Student: What is the target, and where does the binder sit on it?

Tutor: It is a bacterial transcriptional regulator of the Rrf2 family. The site is mostly helical, with a nonpolar stretch bordered by charged side chains.

Student: The target sequence is: MTTSTRFAVAVHILTGLAVHENVPLTSEIISRSASTNPSVIRRIMSTLNEAGFSHSQLGKGGGALLAKPADQITLLDVFRAVETASIFALHRTAPDVGCAIGKYIQPILQEKMDIATAALELELSKVTIADIAAQIEESGRVCPDLIASLNKTRV

The starting design, an 83-residue minibinder, is: SAMQDFIDRQLALLFDPEYLAILADPQSPQVPEAYSALVRAYAEASPAQRERIVRVFREVLAEGRAPSGLRSVLRRIIATHEQ

Predicted starting complex, target first:
């Protein structure tokens, strides 16, 4: 399975909104921070708005803001909002039931895959956007003044 | 509240013999949905409700009627709570 970058970019967006409380961030600023195409940023932001994690403030000086506290948004919430496909898949064609392996492998493997999926979701549920933002601030690697970057690009 | 109603329903289902029979079939499409719902119920619960959820999970395990996959999920949530 090839994992998309949608989850990581969604977490990046929400973390930026959490670190810069009450400062609306435009898709252009977020695009630079995440090194990700603005159209991709806008699509992911639309998904986050629909999920109730962010909202858009319109007009001059507008942008995205958190719609709920960062400590109430788990990585699992974000994962569910932006990833729709199952992590695992079974054989595309039913195995040969004339062979013991072919006859029994799918139900046995399905059980293991479902347990592993539940474990992954449980781990993601333990981490909030606030946790990630705090760890970044402790590292001292918060992006240089995003607002100053905005003003530098104005004509 | 809607979240408390959701938790109550998930916990009640764990004592329903027909529901447990459905979850005993590893290929039932309800299995992954049930596991995800249990994780969600725990993750979104208040601290007081998490204590209640874990207490119910221990009771379900003690009764010995839960299928093996469900037992694995319940034990993992209990272990997480106790960390």
């Amino acid at each position: 399975m090839t994992t998309s970058t949608r989850f990581a970019v969604a977490v990046h967006i929400l973390t930026g909104l959490a670190v810069h409380e009450n400062v609306p961030l435009t898709s252009e600023i977020i695009s630079r921070s995440a090194s990700t195409n603005p159209s991709v940023i806008r699509r992911i932001m639309s998904t986050l708005n629909e999920a109730g994690f962010s909202h858009s403030q319109l007009g001059k000086g507008g942008g995205a803001l958190l719609a709920k506290p960062a400590d109430q948004i788990t990585l699992l919430d974000v994962f569910r909002a932006v990833e729709t496909a199952s992590i695992f898949a079974l054989h595309r064609t039913a195995p040969d039931v004339g062979c013991a392996i072919g006859k029994y492998i799918q139900p046995i493997l399905q059980e293991k895959m479902d347990i592993a999926t539940a474990a992954l979701e449980l781990e993601l549920s333990k981490v909030t956007i606030a946790d990630i933002a705090a760890q970044i601030e402790e590292s001292g690697r918060v992006c240089p003044d995003l607002i100053a970057s905005l003003n530098k690009t104005r004509v | 509240s809607a979240m408390q109603d959701f938790i109550d329903r998930q916990l009640a289902l764990l004592f329903d013999p027909e529901y447990l029979a459905i979850l005993a079939d590893p290929q039932s499409p309800q299995v992954p949905e049930a596991y995800s719902a249990l994780v969600r119920a725990y993750a979104e619960a208040s601290p007081a409700q998490r204590e209640r959820i874990v207490r119910v999970f221990r009771e379900v395990l003690a009764e010995g009627r839960a299928p093996s996959g469900l037992r694995s999920v319940l034990r993992r949530i209990i272990a997480t709570h106790e960390q």

How do they meet?

Tutor: Binder helices 3 and 5 cover the target's I115, A118, A119 and L122 and reach its charged R80, E111, D114 and E121. A binder loop rests on target P107. Every structure and outcome here is computed, and none has been checked by experiment.

Student: The first trial combines R40D, S68Y and T80E. Binder R40 lies near the like-charged target R80, S68 hydrogen-bonds to target E111, and T80 rests on target L122 and K126. What happens?

Tutor: The calculation disfavors the trio and finds no reliable placement for the binder. The new charges look complementary to the target, and losing the serine's hydrogen bond may outweigh them, but the swaps cannot be judged separately.

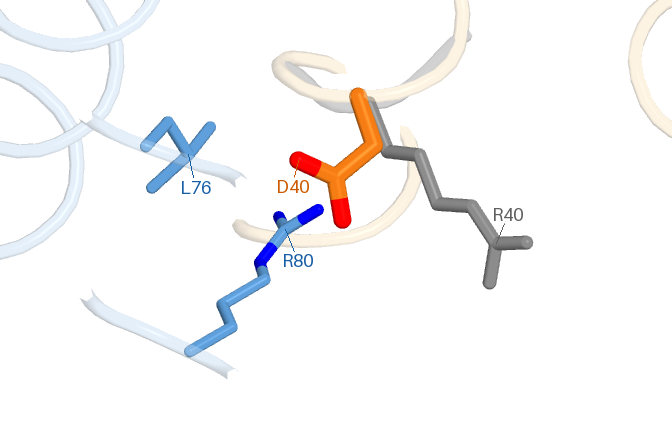
R40D beside target L76 and R80, with the variant laid onto the earlier design's pose; close-ups show the old side chain in gray, the new in orange and target residues in blue. The close-ups each come from a single predicted structure, whose polar contacts are dashed; the text goes by what most predictions agree on, which may be fewer bonds.

Student: What about Q83T, where the binder's terminal glutamine only grazes target K126?

Tutor: Predicted binding is essentially unchanged, so the starting design remains the current lead. The threonine makes no lasting contact, suggesting that this end contributes little.

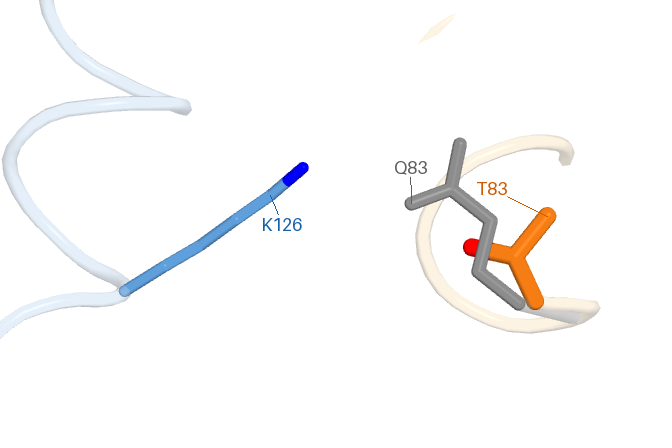
Q83T near target K126.

Student: Binder P32, in helix 3, lies against target D114. How does P32Y fare?

Tutor: It is predicted to bind worse, with an uncertain pose. A large aromatic ring may not fit where the compact proline sits.

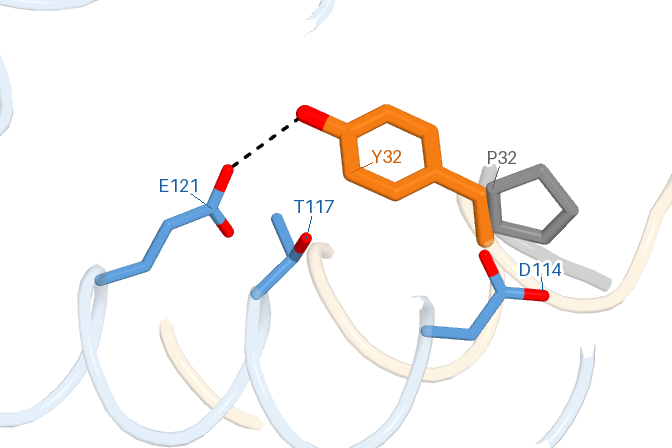
P32Y with target D114, T117 and E121.

Student: Binder S36, also in helix 3, has a backbone hydrogen bond with target R80 and a hydrogen bond to target E121. And S36D?

Tutor: That swap is disfavored, and the binder has no dependable pose. Aspartate cannot donate a hydrogen bond as serine does, and it probably repels the target's E121.

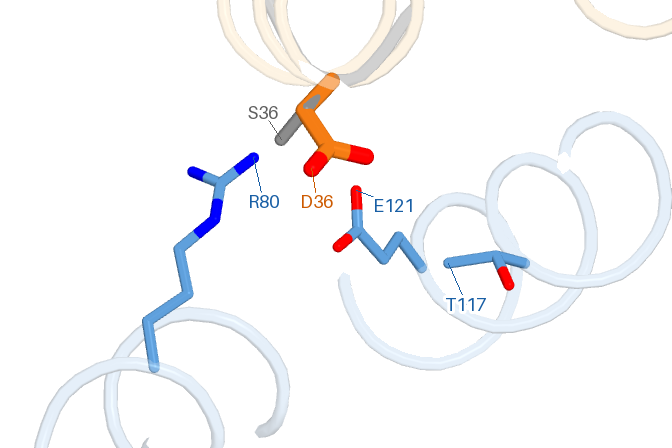
S36D, laid onto the earlier pose, with target R80, T117 and E121.

Student: Next come V39L and Q83L. Binder V39 nestles against target E121 and L122, while Q83 brushes target K126.

Tutor: The pair is predicted to bind worse, and its position on the target is unclear. Since binder position 83 tolerates threonine, I suspect crowding by the longer leucine at 39, though that is not isolated.

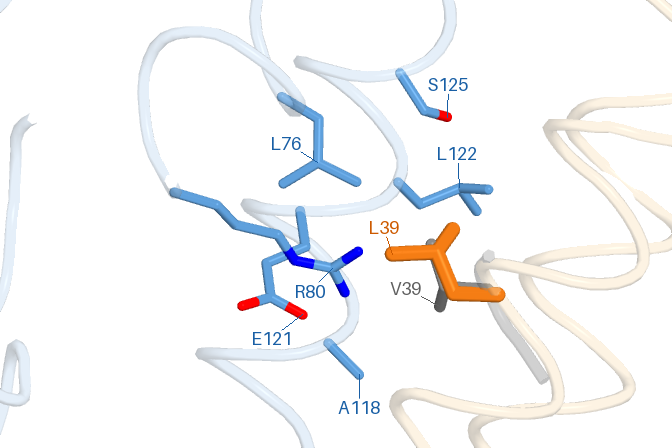
V39L among target L76, R80, A118, E121, L122 and S125.

Student: In the binder's loop, Q27 touches target P107. What does Q27M do?

Tutor: The calculation favors it, making it the current lead. Methionine keeps the contact with target P107 and adds L90, Q106 and Q110. Its flexible, nonpolar chain probably covers that patch without the cost of stripping water from an amide.

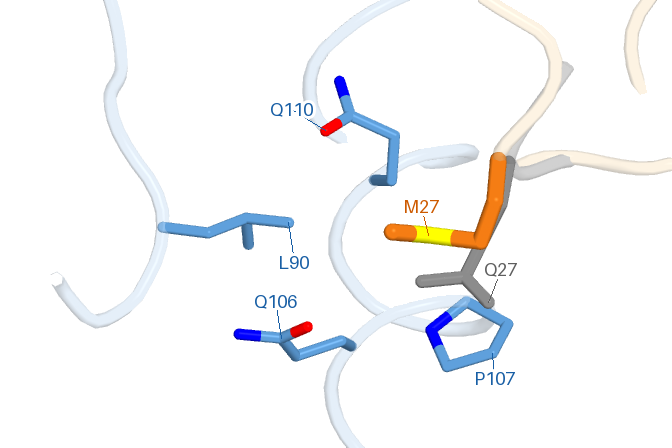
Q27M with target L90, Q106, P107 and Q110.

Student: Now E44Y with R76I. Binder E44, in helix 3, is near the like-charged target D77, and binder R76, in helix 5, lies across target A119 and L122.

Tutor: Together they are predicted to bind better, and both join the current lead. Binder Y44 hydrogen-bonds to target D77, while binder I76 lightly touches target I115, A119 and L122. Replacing a repulsion with a hydrogen bond could explain the gain, as could removing a charge from a nonpolar surface.

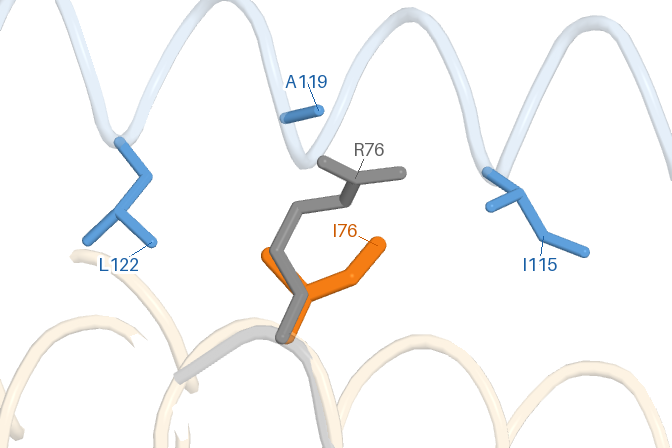
R76I with target I115, A119 and L122.

Student: Neither binder Y19, in helix 2, nor R71, in helix 5, keeps contact with the target. What of Y19K and R71Q?

Tutor: The prediction hardly moves, and neither swap is kept. The new side chains also stay clear of the target, which is probably why.

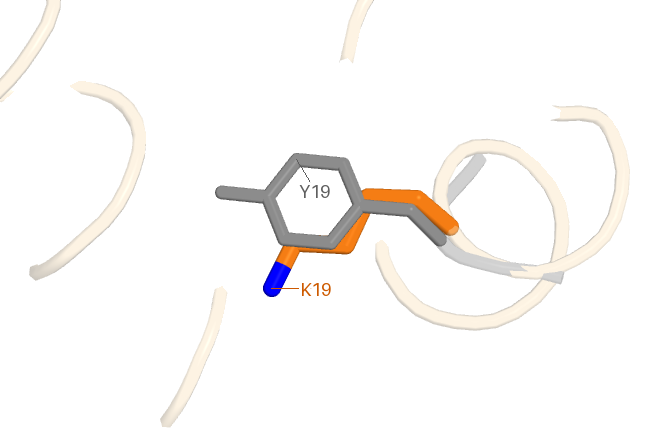
Y19K, with no target residue close enough to draw.

Student: Take M27E, S36F and S72D. Binder M27 covers the patch around target P107, S36 hydrogen-bonds to target R80 and E121, and S72 sits on target I115.

Tutor: This set is strongly disfavored, and no trustworthy pose emerges. It puts charges against nonpolar surfaces and a bulky ring in place of a hydroxyl, any of which might do the damage.

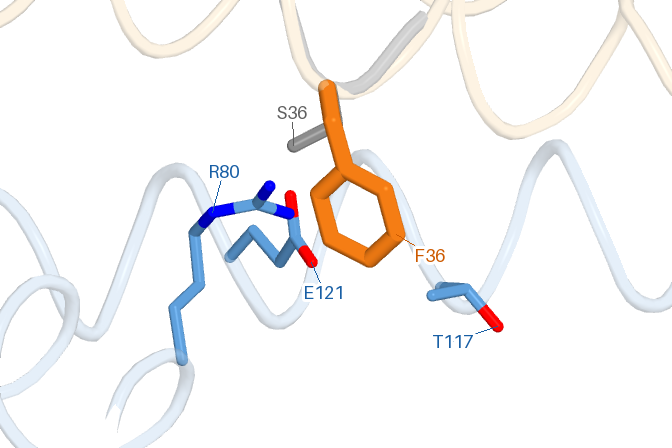
S36F, laid onto the earlier pose, with target R80, T117 and E121.

Student: How about S36I with S68D? Binder S36 bonds to target R80 and E121, and binder S68 to target E111.

Tutor: Predicted binding is much worse, with the binder's placement unresolved. Both hydroxyls are gone, and the aspartate would face the target's acidic E111, so either swap could be responsible.

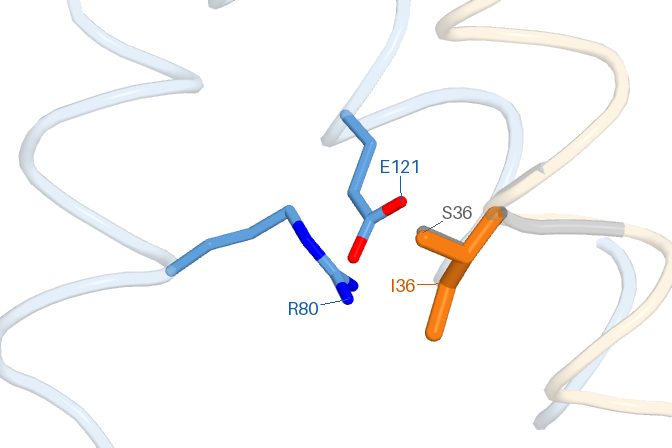
S36I, laid onto the earlier pose, with target R80 and E121.

Student: Consider V31P, S68A and I76M. Binder V31 leans on target D114, S68 bonds to target E111, and I76 skims target I115, A119 and L122.

Tutor: The calculation disfavors this heavily, and the pose shifts. Binder M76 packs against target A118, A119 and L122, but P31 only grazes target Q110 and D114, and A68 loses contact. Binder P26 leaves target P107, and M27 trades target L90 and Q106 for Y104. Binder A34 and Y35 form new hydrogen bonds, apparently without compensating. The proline may distort helix 3, or the missing hydroxyl may loosen helix 5.

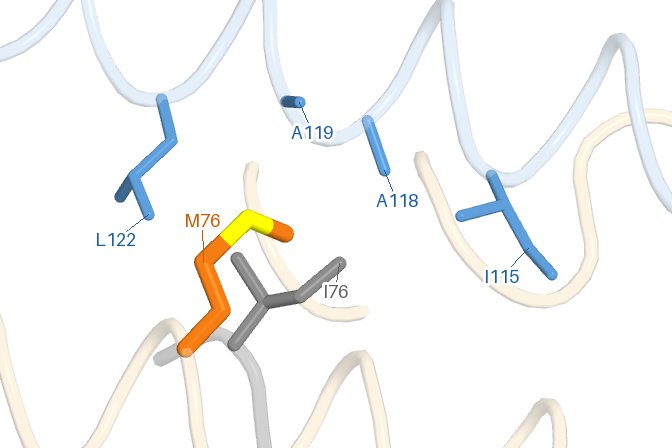
I76M with target I115, A118, A119 and L122.

Student: Binder V73, in helix 5, packs against target I115 and A118. What happens with V73W?

Tutor: It is predicted to bind far worse. Tryptophan reaches target A118, A119 and L122, and binder Y35 picks up target A118, but binder S72 loses target I115 and binder R40 comes off target R80. The big ring probably props the surfaces apart.

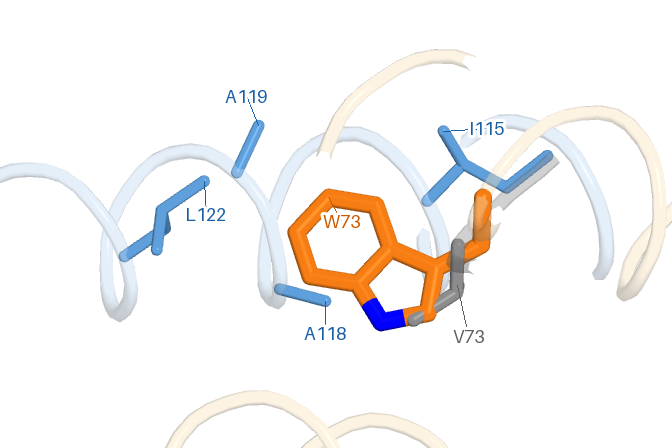
V73W with target I115, A118, A119 and L122.

Student: And P32A with S36T? Binder P32 rests on target D114, and S36 bonds to target R80 and E121.

Tutor: These are disfavored by the calculation. Alanine scarcely reaches target D114, and threonine keeps the bond to target E121 but loses the one to R80. Binder R40 also leaves target R80, while P26 gains target E111. Even modest changes in shape seem to unsettle this part of helix 3, though the blame cannot be divided.

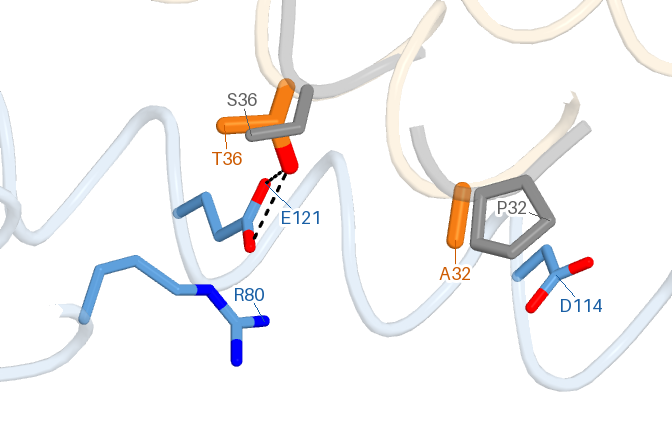
S36T and P32A with target R80, D114 and E121.

Student: Next are P26D, V31T and A43M. Binder P26 sits on target P107, V31 on target D114, and A43 just brushes target S125.

Tutor: The combination is strongly disfavored and yields no convincing pose. Losing the proline may loosen the loop, threonine makes a packing position polar, and methionine may crowd the edge. None is tested alone.

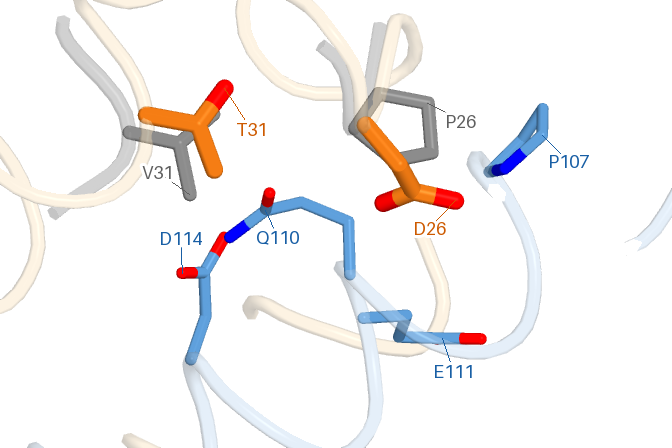
P26D and V31T with target P107, Q110, E111 and D114.

Student: What about I76V and T80D in helix 5? Binder I76 lightly meets target I115, A119 and L122, and binder T80 lies on target L122.

Tutor: The calculation rates this about level, so the current lead stands. Valine packs on target A119, and binder Y42 gains target L122. Aspartate keeps target L122 and forms a salt bridge with K126, but it also nears the target's acidic E123, which may cancel the benefit.

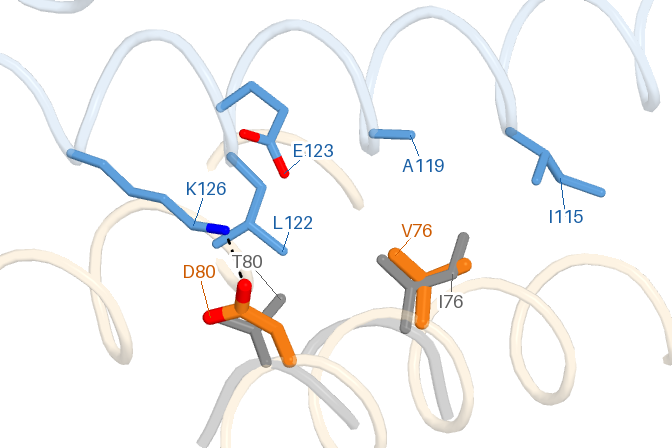
T80D and I76V with target I115, A119, L122, E123 and K126.

Student: Now Q4E, S72A and T80S. Binder Q4, in helix 1, has no lasting target contact, S72 touches target I115, and T80 touches target L122.

Tutor: This variant is predicted to bind better and becomes the current lead. Binder E4 stays out of contact, A72 sits on target I115, and S80 keeps target L122 while hydrogen-bonding to K126. Binder P26 also gains target E111. Alanine suits both a helix and a nonpolar neighbor, and serine reaches the lysine without adding charge, so either may help.

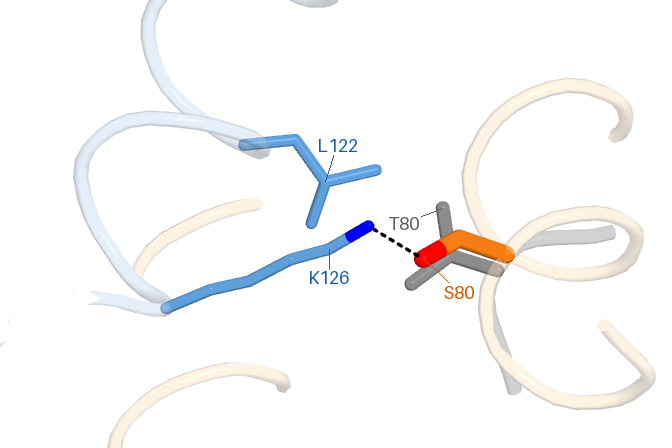
T80S with target L122 and K126.

Student: How do R40N and I76V fare? Binder R40 packs against target R80 despite their like charges, and binder I76 now rests on target A119.

Tutor: They are predicted to bind much worse. Asparagine hydrogen-bonds to target R80 and valine keeps target A119, but binder E33 loses its salt bridge to target R80, and binder P32 leaves target D114. The long arginine may help hold that arrangement together. Valine's earlier appearance in a neutral pair points toward R40N, without proving it.

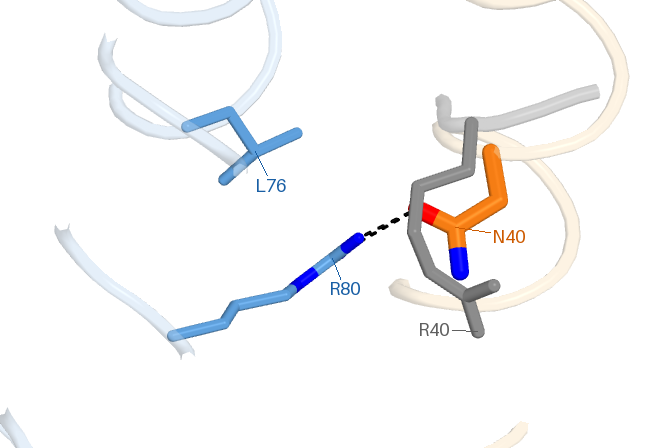
R40N with target L76 and R80.

Student: Which design comes out best overall?

Tutor: The one carrying Q4E, Q27M, E44Y, S72A, R76I and T80S. It is predicted to bind far better than the start, with a confidently modelled interface.

Its sequence is: SAMEDFIDRQLALLFDPEYLAILADPMSPQVPEAYSALVRAYAYASPAQRERIVRVFREVLAEGRAPSGLRAVLRIIIASHEQ

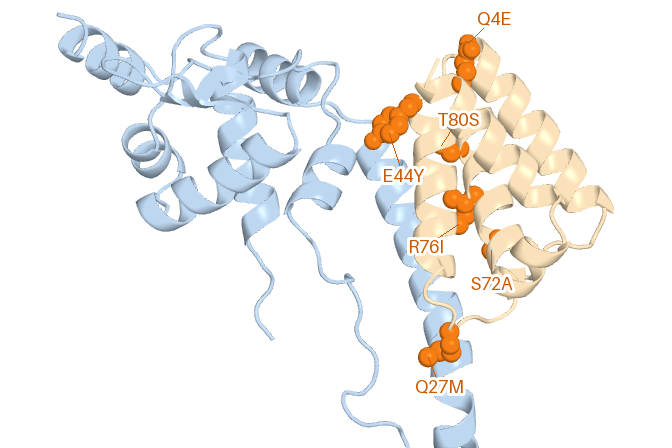
The final complex, with the target in pale blue, the binder in pale orange and side chains that differ from the start as orange spheres.

Student: So what does this target want from a binder?

Tutor: The predictions favor compact nonpolar side chains over the target's I115, A118, A119 and L122, supplied by binder V39, A72, V73 and I76. They favor methionine at binder position 27, alongside P26, for the patch around target P107, and they retain binder V31, P32 and Y35 against target D114.

Around that core, the favored design uses hydroxyl groups: binder S36 for target R80 and E121, S68 for target E111, Y44 for target D77 and S80 for target K126. Binder G69 bonds to target E111 through its backbone, and binder E33 and R40 both meet target R80. Of the adopted swaps, only Q27M shows its benefit alone.

The predictions argue against bulky rings at binder positions 32 and 73 and an acid at 36. Every variant replacing binder S36, R40 or S68 is also disfavored, though mostly with other swaps present. Added contacts or seemingly matched charges are not enough when the surrounding fit is lost.